The surface this nanobody covers on its target, a GNAT family acetyltransferase from Alphaproteobacteria, combines an acidic helical stretch with neighboring strands and loops bearing aromatic, aliphatic and charged side chains.

Target sequence: MRPGAPTTRPSNASSPPCNPIEVRIADQLAGGAPPTSSSPIVRPAGAEDIPALAAIIRGVGLFSAEEADDFVASLPAALAESQDGRQWLVTSDGSGAALFQPEPAPGVWNMLFLGVLPASRRRGVGRDLVIAVERRTIELGARMLLIDTSSLPAMAPARALYAFLGYEQVAEIPDYWAVGDSKWTFRRVLS

Starting nanobody: QVKLEESGGGSVQTGGSLRLTCAASGRTDSLKVMGWFRQAPGKEREFVSGINWIFGFSGYADSVKGRFTISRDNAKNTVDLQMNSLKPEDTAIYYCAATTKFRLSKSAEDYDYWGQGTQVTVSS

Predicted structure:
């Protein structure tokens, strides 16, 4: 029984700034129902998706205005030619996006960013994006997908989503994001 | 703990190009931002460019936008600064800097680790 580790049961059990990836998943309840009809398709992002990615990056509330401008300005190069094997997926309606890359260990991948527009939260978009990242990484030969997350109570719903999807917390680095905000690493074995 | 070593400095004529490299060694897994500052004689250090190690996005000082490009190579633990269309006002000592803080800051006081610097001289 790890402190603060999420399970398929809601993390109860719920301060400093959260890491950027996890703040927007916090609105997705554990086991939340996906949209029942016309769910947007998740696909690789291209240059035409930059406006949607920009809206998501600005809307997650994790970056200053200047940082968001810099991040958005970097997107054309990142989408034209991947850096370190990084890839973006986006929903066809532009409501959510995920960023992931391979780890140095063969067959291990890490999802670095998951963002969902506020108006689209609690509609299963985050769940659909995680599943899409899993499928994409399996196609690329992945055996394991990692998700690094915050230990803050505000992130308990996101951790519950990961537990619902079969992820297990396997590591903790205390105070990694900030004093009192630890990095918890979740892992799922794929294929 | 973290050691930063710059290379690639030198002299070039106006309009020329140089590529600086910063090699990071030691406990680099805690680094979140790496970047370049420069200091011309009689001036304070000023931000040139930085890269967020976690998400990979980059920031630039207005004076170098469109001319300089920062990039990273995780396999080599290096960050490069490609400097094109160099001008005499780019003459300075260029310093590699890194921090464990999450935010990409343009203020030197927010950086925890510094290299020794490499001279760039742009002649007219």
């Amino acid at each position: 029984m790890r402190p603060g580790a999420p399970t398929t049961r809601p993390s109860n059990a719920s301060s400093p700034p959260c890491n950027p990836i996890e703040v927007r998943i916090a609105d997705q309840l554990a086991g939340g129902a996906p949209p029942t009809s016309s769910s947007p398709i998740v696909r690789p992002a291209g240059a035409e998706d930059i406006p949607a990615l920009a809206a998501i990056i600005r809307g997650v509330g994790l970056f200053s205005a200047e940082e968001a401008d810099d991040f958005v300005a970097s997107l054309p190069a990142a989408l034209a030619e991947s850096q370190d094997g990084r890839q973006w997926l986006v929903t066809s309606d532009g409501s959510g996006a995920a960023l992931f890359q391979p780890e140095p260990a063969p067959g291990v991948w890490n999802m670095l960013f998951l963002g969902v527009l506020p108006a689209s939260r609690r509609r299963g978009v985050g769940r659909d994006l995680v599943i899409a990242v899993e499928r994409r990484t399996i196609e690329l030969g992945a055996r394991m997908l990692l998700i690094d997350t915050s230990s803050l109570p505000a992130m308990a719903p996101a951790r519950a989503l990961y537990a619902f999807l079969g992820y297990e917390q396997v590591a903790e680095i205390p105070d990694y994001w900030a004093v009192g905000d630890s990095k918890w690493t979740f892992r799922r074995v794929l294929s | 703990q973290v050691k930063l070593e710059e290379s690639g400095g030198g002299s070039v004529q106006t309009g020329g190009s140089l590529r600086l490299t910063c090699a990071a060694s030691g406990r680099t897994d805690s680094l979140k931002v790496m970047g370049w500052f420069r200091q011309a004689p009689g001036k304070e250090r000023e931000f040139v460019s930085g890269i967020n190690w976690i998400f990979g996005f980059s920031g630039y000082a207005d004076s170098v936008k469109g001319r300089f490009t920062i990039s990273r190579d995780n396999a080599k633990n290096t960050v490069d600064l490609q400097m094109n269309s160099l001008k005499p006002e780019d003459t300075a000592i260029y310093y590699c800097a890194a921090t464990t803080k999450f935010r990409l800051s343009k203020s030197a006081e927010d950086y925890d680790y510094w290299g020794q610097g490499t001279q760039v001289t742009v002649s007219s």

All structures and effects here come from computation, and none has been confirmed by experiment. Numbering runs sequentially along each chain, without an antibody scheme. Each step makes substitutions in the binder and is compared with the parent, the best design up to that point.

## Step 1: F55E and F57Y

In CDR2, binder F55 rests against target I21, F63, F71, L112 and F113, and binder F57 against target F63, D70 and F71. What do F55E and F57Y do together?

Prediction: The pair is predicted to destabilize the complex greatly, and no reliable binding mode emerges. Placing a charge among hydrophobic residues is probably costly, though the tyrosine's share is unknown.

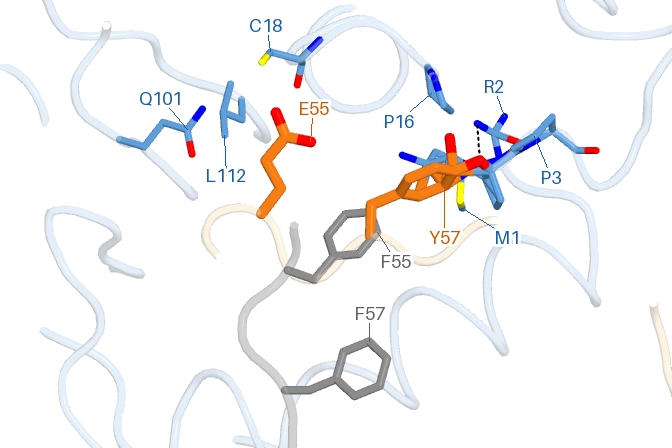
F55E and F57Y near target residues including M1, Q101 and L112, with old side chains gray, new ones orange and target residues blue. Dashes in these pictures mark polar contacts in a single prediction; some don't hold up in repeat predictions, and the text doesn't count them.

## Step 2: R103Y

Binder R103, in CDR3, lies against target E67 and forms a salt bridge with it. How does R103Y fare?

Prediction: Predicted affinity decreases. Tyrosine only grazes E67, probably because a neutral ring cannot replace the charge pairing. A new salt bridge from binder K106 to target D70 does not compensate.

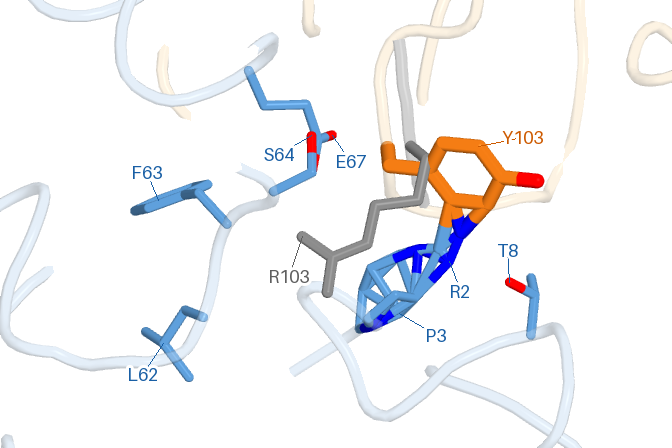
R103Y with target L62, F63, S64 and E67.

## Step 3: I54Y

Binder I54, in CDR2, meets the target through a backbone hydrogen bond to R86. What follows from I54Y?

Prediction: This substitution is predicted to be beneficial, and the variant becomes the parent. Tyrosine keeps the backbone bond, packs against target L112, D148, Y176 and W177, and hydrogen-bonds to D148. Its ring and hydroxyl seem to suit a patch that is partly hydrophobic and partly polar.

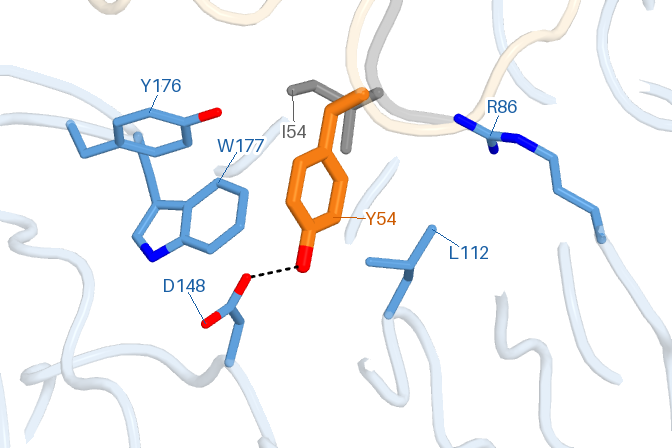
I54Y with target R86, L112, D148, Y176 and W177.

## Step 4: K32S and F55S

Binder K32, in CDR1, leans on target Y176, while binder F55 sits against target F63, F71, L112 and F113. What happens with K32S and F55S?

Prediction: Predicted affinity decreases sharply, and the binder cannot be placed with confidence. Serine is probably too small and polar to replace that packing, but the two effects cannot be separated.

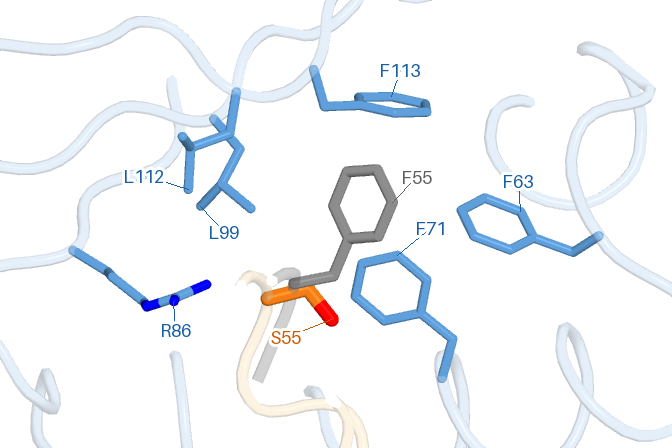
F55S laid onto the earlier design's pose, with target F63, F71, L112 and F113.

## Step 5: F55E and F102K

Binder F55 occupies its hydrophobic patch, and binder F102, in CDR3, contacts target W177. What is the effect of F55E with F102K?

Prediction: The combination is predicted to be strongly deleterious, leaving no dependable pose. Both substitutions swap a ring for a charge beside target aromatics, so either could be responsible.

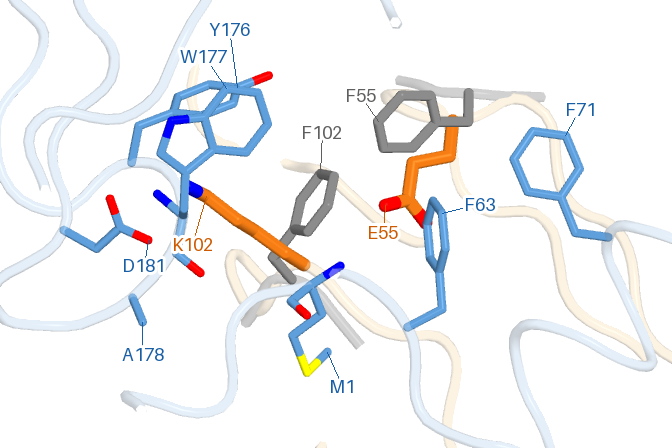
F55E and F102K laid onto the earlier design's pose, with target F63, F71, Y176 and W177.

## Step 6: Y54H and G56Q

Binder Y54 reaches target L112, D148, Y176 and W177, while its CDR2 neighbor G56 just brushes target R86. What comes of Y54H and G56Q?

Prediction: Together they are predicted to destabilize the complex. The binder shifts, and H54 keeps the backbone bond to R86 but now packs on target P20 and I21. Q56 hydrogen-bonds to target D84 and R86, while binder F55 loses target L112 and R86, and binder N74 loses target D84. The new bonds apparently do not repay these losses.

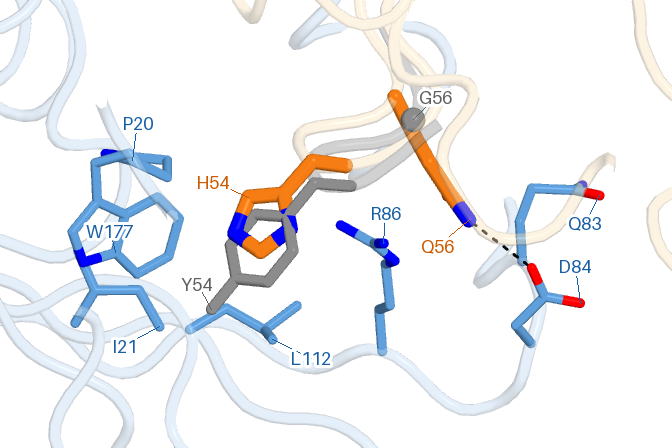
Y54H and G56Q with target P20, I21, D84 and R86.

## Step 7: F55L and F102A

Binder F55 lies against target F63, F71, L112 and F113, and binder F102 against target W177. How do F55L and F102A compare with the parent?

Prediction: Predicted affinity decreases steeply, with no trustworthy arrangement of the complex. Both side chains remain nonpolar, which suggests that size or ring shape matters at one position or both.

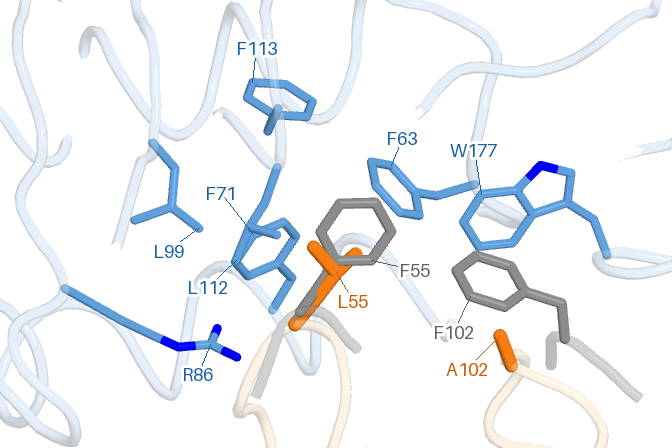
F55L and F102A with target F63, F71, L112, F113 and W177.

## Step 8: D29N and F57V

Binder D29, in CDR1, has no lasting target contact, whereas binder F57 lies along target F63, E67, D70 and F71. What do D29N and F57V bring?

Prediction: They are predicted to be highly deleterious, and the binder's placement becomes uncertain. Valine is the likelier cause, being short for the surface the ring covers, but it is not tested alone.

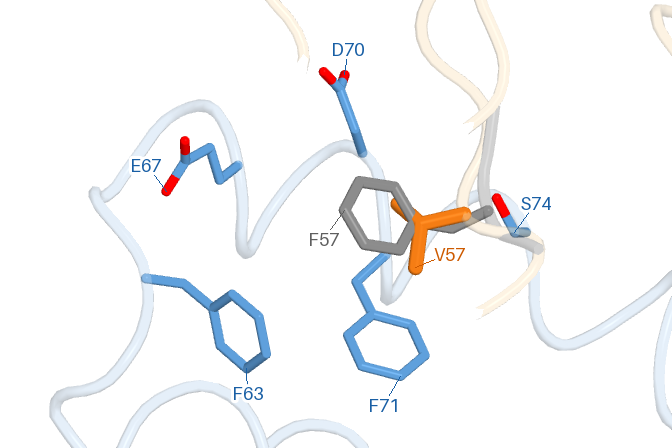
F57V with target F63, E67, D70 and F71.

## Step 9: S58N and G59V

In CDR2, binder S58 makes a backbone hydrogen bond to target S74, and binder G59 skims target D70. What results from S58N and G59V?

Prediction: The pair is predicted to destabilize the complex severely. N58 loses the bond to S74 and only grazes D70, while V59 presses against D70. Larger side chains may keep this backbone from settling against the helix.

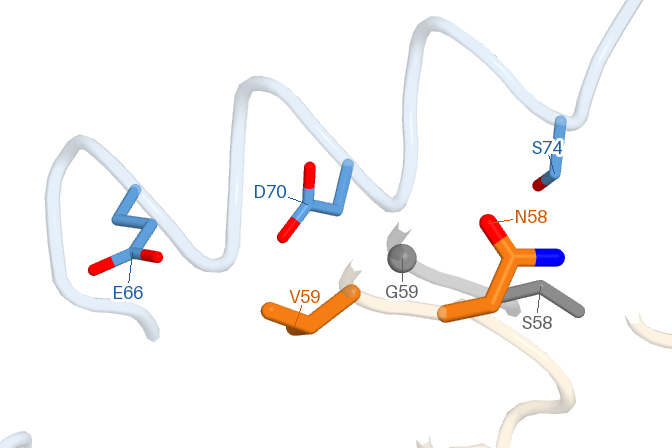
S58N and G59V with target E66, D70 and S74.

## Step 10: F55L

Binder F55 contacts target F63, F71, L112 and F113, with a backbone bond to target R86. What does F55L do alone?

Prediction: Predicted affinity decreases greatly. Leucine retains most of these contacts but misses F113, and binder F57 loses target F63 and E67. The full ring seems needed to fill the patch and support its neighbor. This substitution could by itself account for much of the loss in step 7.

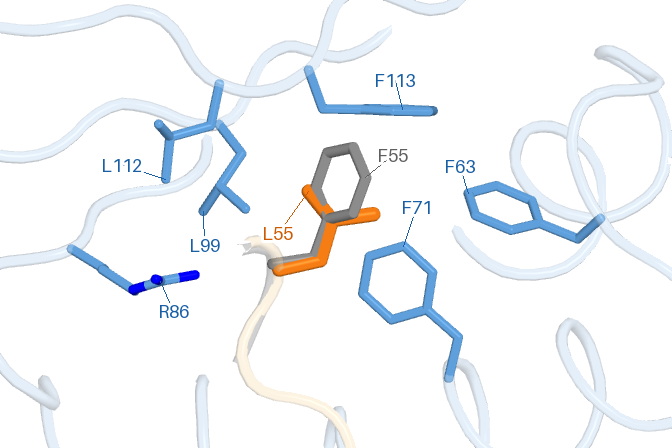
F55L with target F63, F71, R86, L112 and F113.

## Step 11: D29N and K106R

Binder D29 makes no steady contact, and binder K106, in CDR3, packs and forms a salt bridge with target E66. What about D29N with K106R?

Prediction: Predicted affinity increases, and both substitutions pass into the new parent. In a shifted pose, R106 pairs with both target E66 and D70, and binder R103 regains a salt bridge to target E67. Arginine's broad charged group plausibly suits the clustered acids. N29 still has no steady contact, though a contribution cannot be excluded.

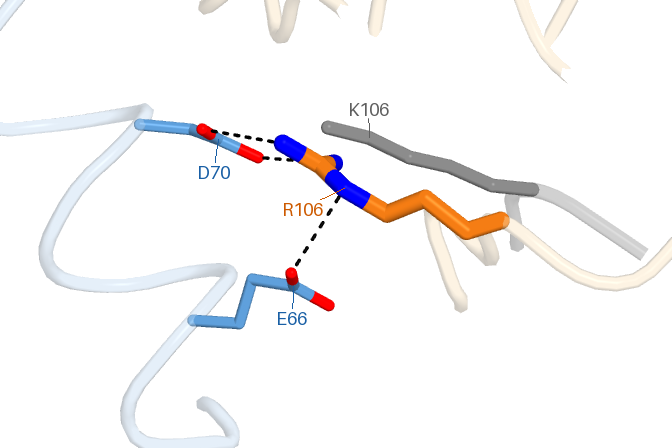
K106R with target E66 and D70.

## Step 12: Y54E and K101M

In this parent, binder Y54 packs on target L112 and bonds through its backbone to target R86. Binder K101, in CDR3, has no consistent contact. Where do Y54E and K101M lead?

Prediction: The step is predicted to be strongly deleterious. E54 keeps only the backbone bond, and M101 finds no steady partner. The pose moves, with binder F57 losing target F63 and binder K32 gaining a hydrogen bond to target Y176. Losing the ring and bringing an acid toward target D148 may explain the result, although K101M could contribute.

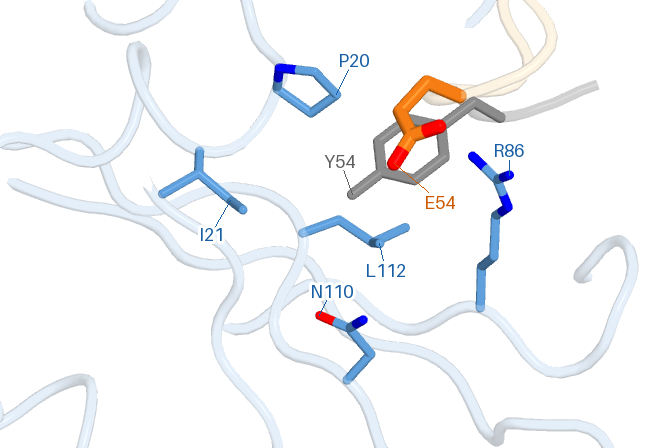
Y54E with target P20, I21, R86 and L112.

## Step 13: S58T and G59K

Binder S58 bonds through its backbone to target S74, and binder G59 lightly touches target D70. What changes with S58T and G59K?

Prediction: A large decrease in affinity is predicted. K59 forms salt bridges with target E66 and D70, and binder R103 gains one with E66, but the pose shifts and T58 loses the S74 bond. Binder W53, F55 and R103 also lose their bond to target R86 and their packing on target F113 and E67, respectively. As in step 9, added bulk here seems to disturb the fit.

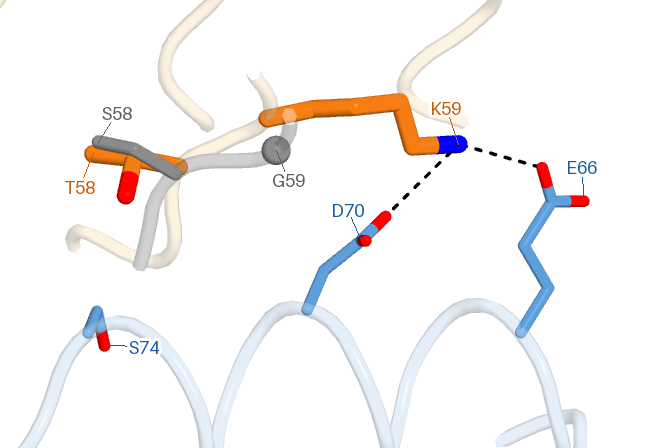
S58T and G59K with target E66, D70 and S74.

## Step 14: W53L and A108S

Binder W53, in CDR2, makes a backbone hydrogen bond to target R86, while binder A108, in CDR3, has no steady contact. How do W53L and A108S fare?

Prediction: They are predicted to stabilize the complex, and both are carried forward. The pose shifts, L53 only brushes R86, and S108 makes no lasting contact. The contacts do not explain this gain.

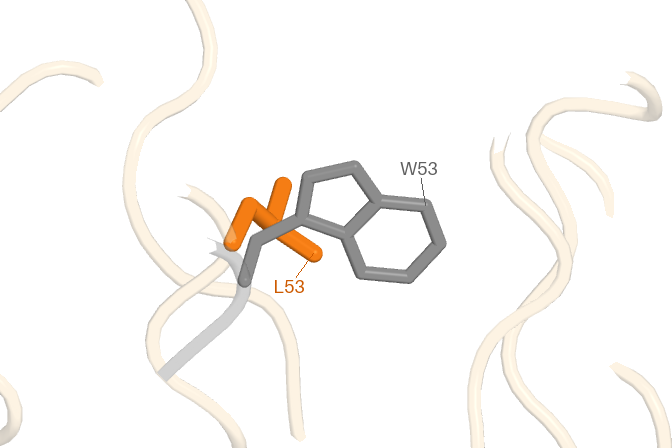
W53L, with no target residue close enough to be drawn.

## Step 15: K32W and F57N

Binder K32 rests on target Y176, and binder F57 on target F63, E67, D70 and F71. What is the outcome of K32W with F57N?

Prediction: The pair is predicted to be severely deleterious, and no convincing pose remains, so the parent stays. Asparagine probably cannot replace the ring's packing, and tryptophan may crowd Y176, but neither is tested alone.

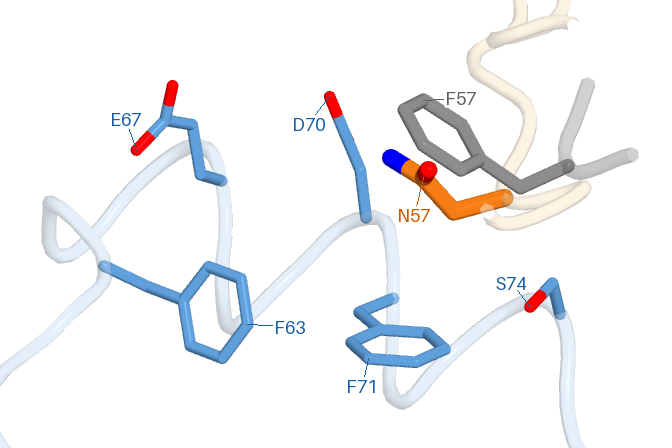
F57N with target F63, E67, D70, F71 and S74.

## What the predictions favor

The best design comes from step 14 and carries D29N, W53L, I54Y, K106R and A108S. Its predicted affinity is far above that of the start, and its interface is modelled with confidence.

Final nanobody: QVKLEESGGGSVQTGGSLRLTCAASGRTNSLKVMGWFRQAPGKEREFVSGINLYFGFSGYADSVKGRFTISRDNAKNTVDLQMNSLKPEDTAIYYCAATTKFRLSRSSEDYDYWGQGTQVTVSS

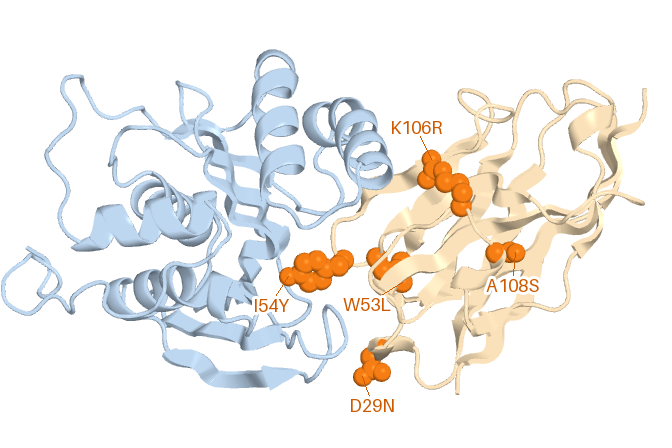
The whole final complex, with the target pale blue, the binder pale orange and side chains that differ from the start as orange spheres.

The predictions favor an aromatic CDR2. Binder position 55 wants phenylalanine against target F63, F71, L112 and F113, where even leucine falls short. Position 54 suits tyrosine, which packs near target Y176 and W177 and hydrogen-bonds to D148. Binder F57, F102 and K32 also look worth keeping, although they change only in paired substitutions.

In CDR3, the predictions favor positive charge facing target E66, E67 and D70, with arginine at binder 103 and probably at 106. They also favor preserving the backbone bonds from binder Y54 and F55 to target R86, and from binder S58 to target S74. The changes to avoid are acids or smaller side chains in place of the CDR2 rings at 54, 55 and 57, and added bulk at binder 58 and 59 together, even when it brings new salt bridges.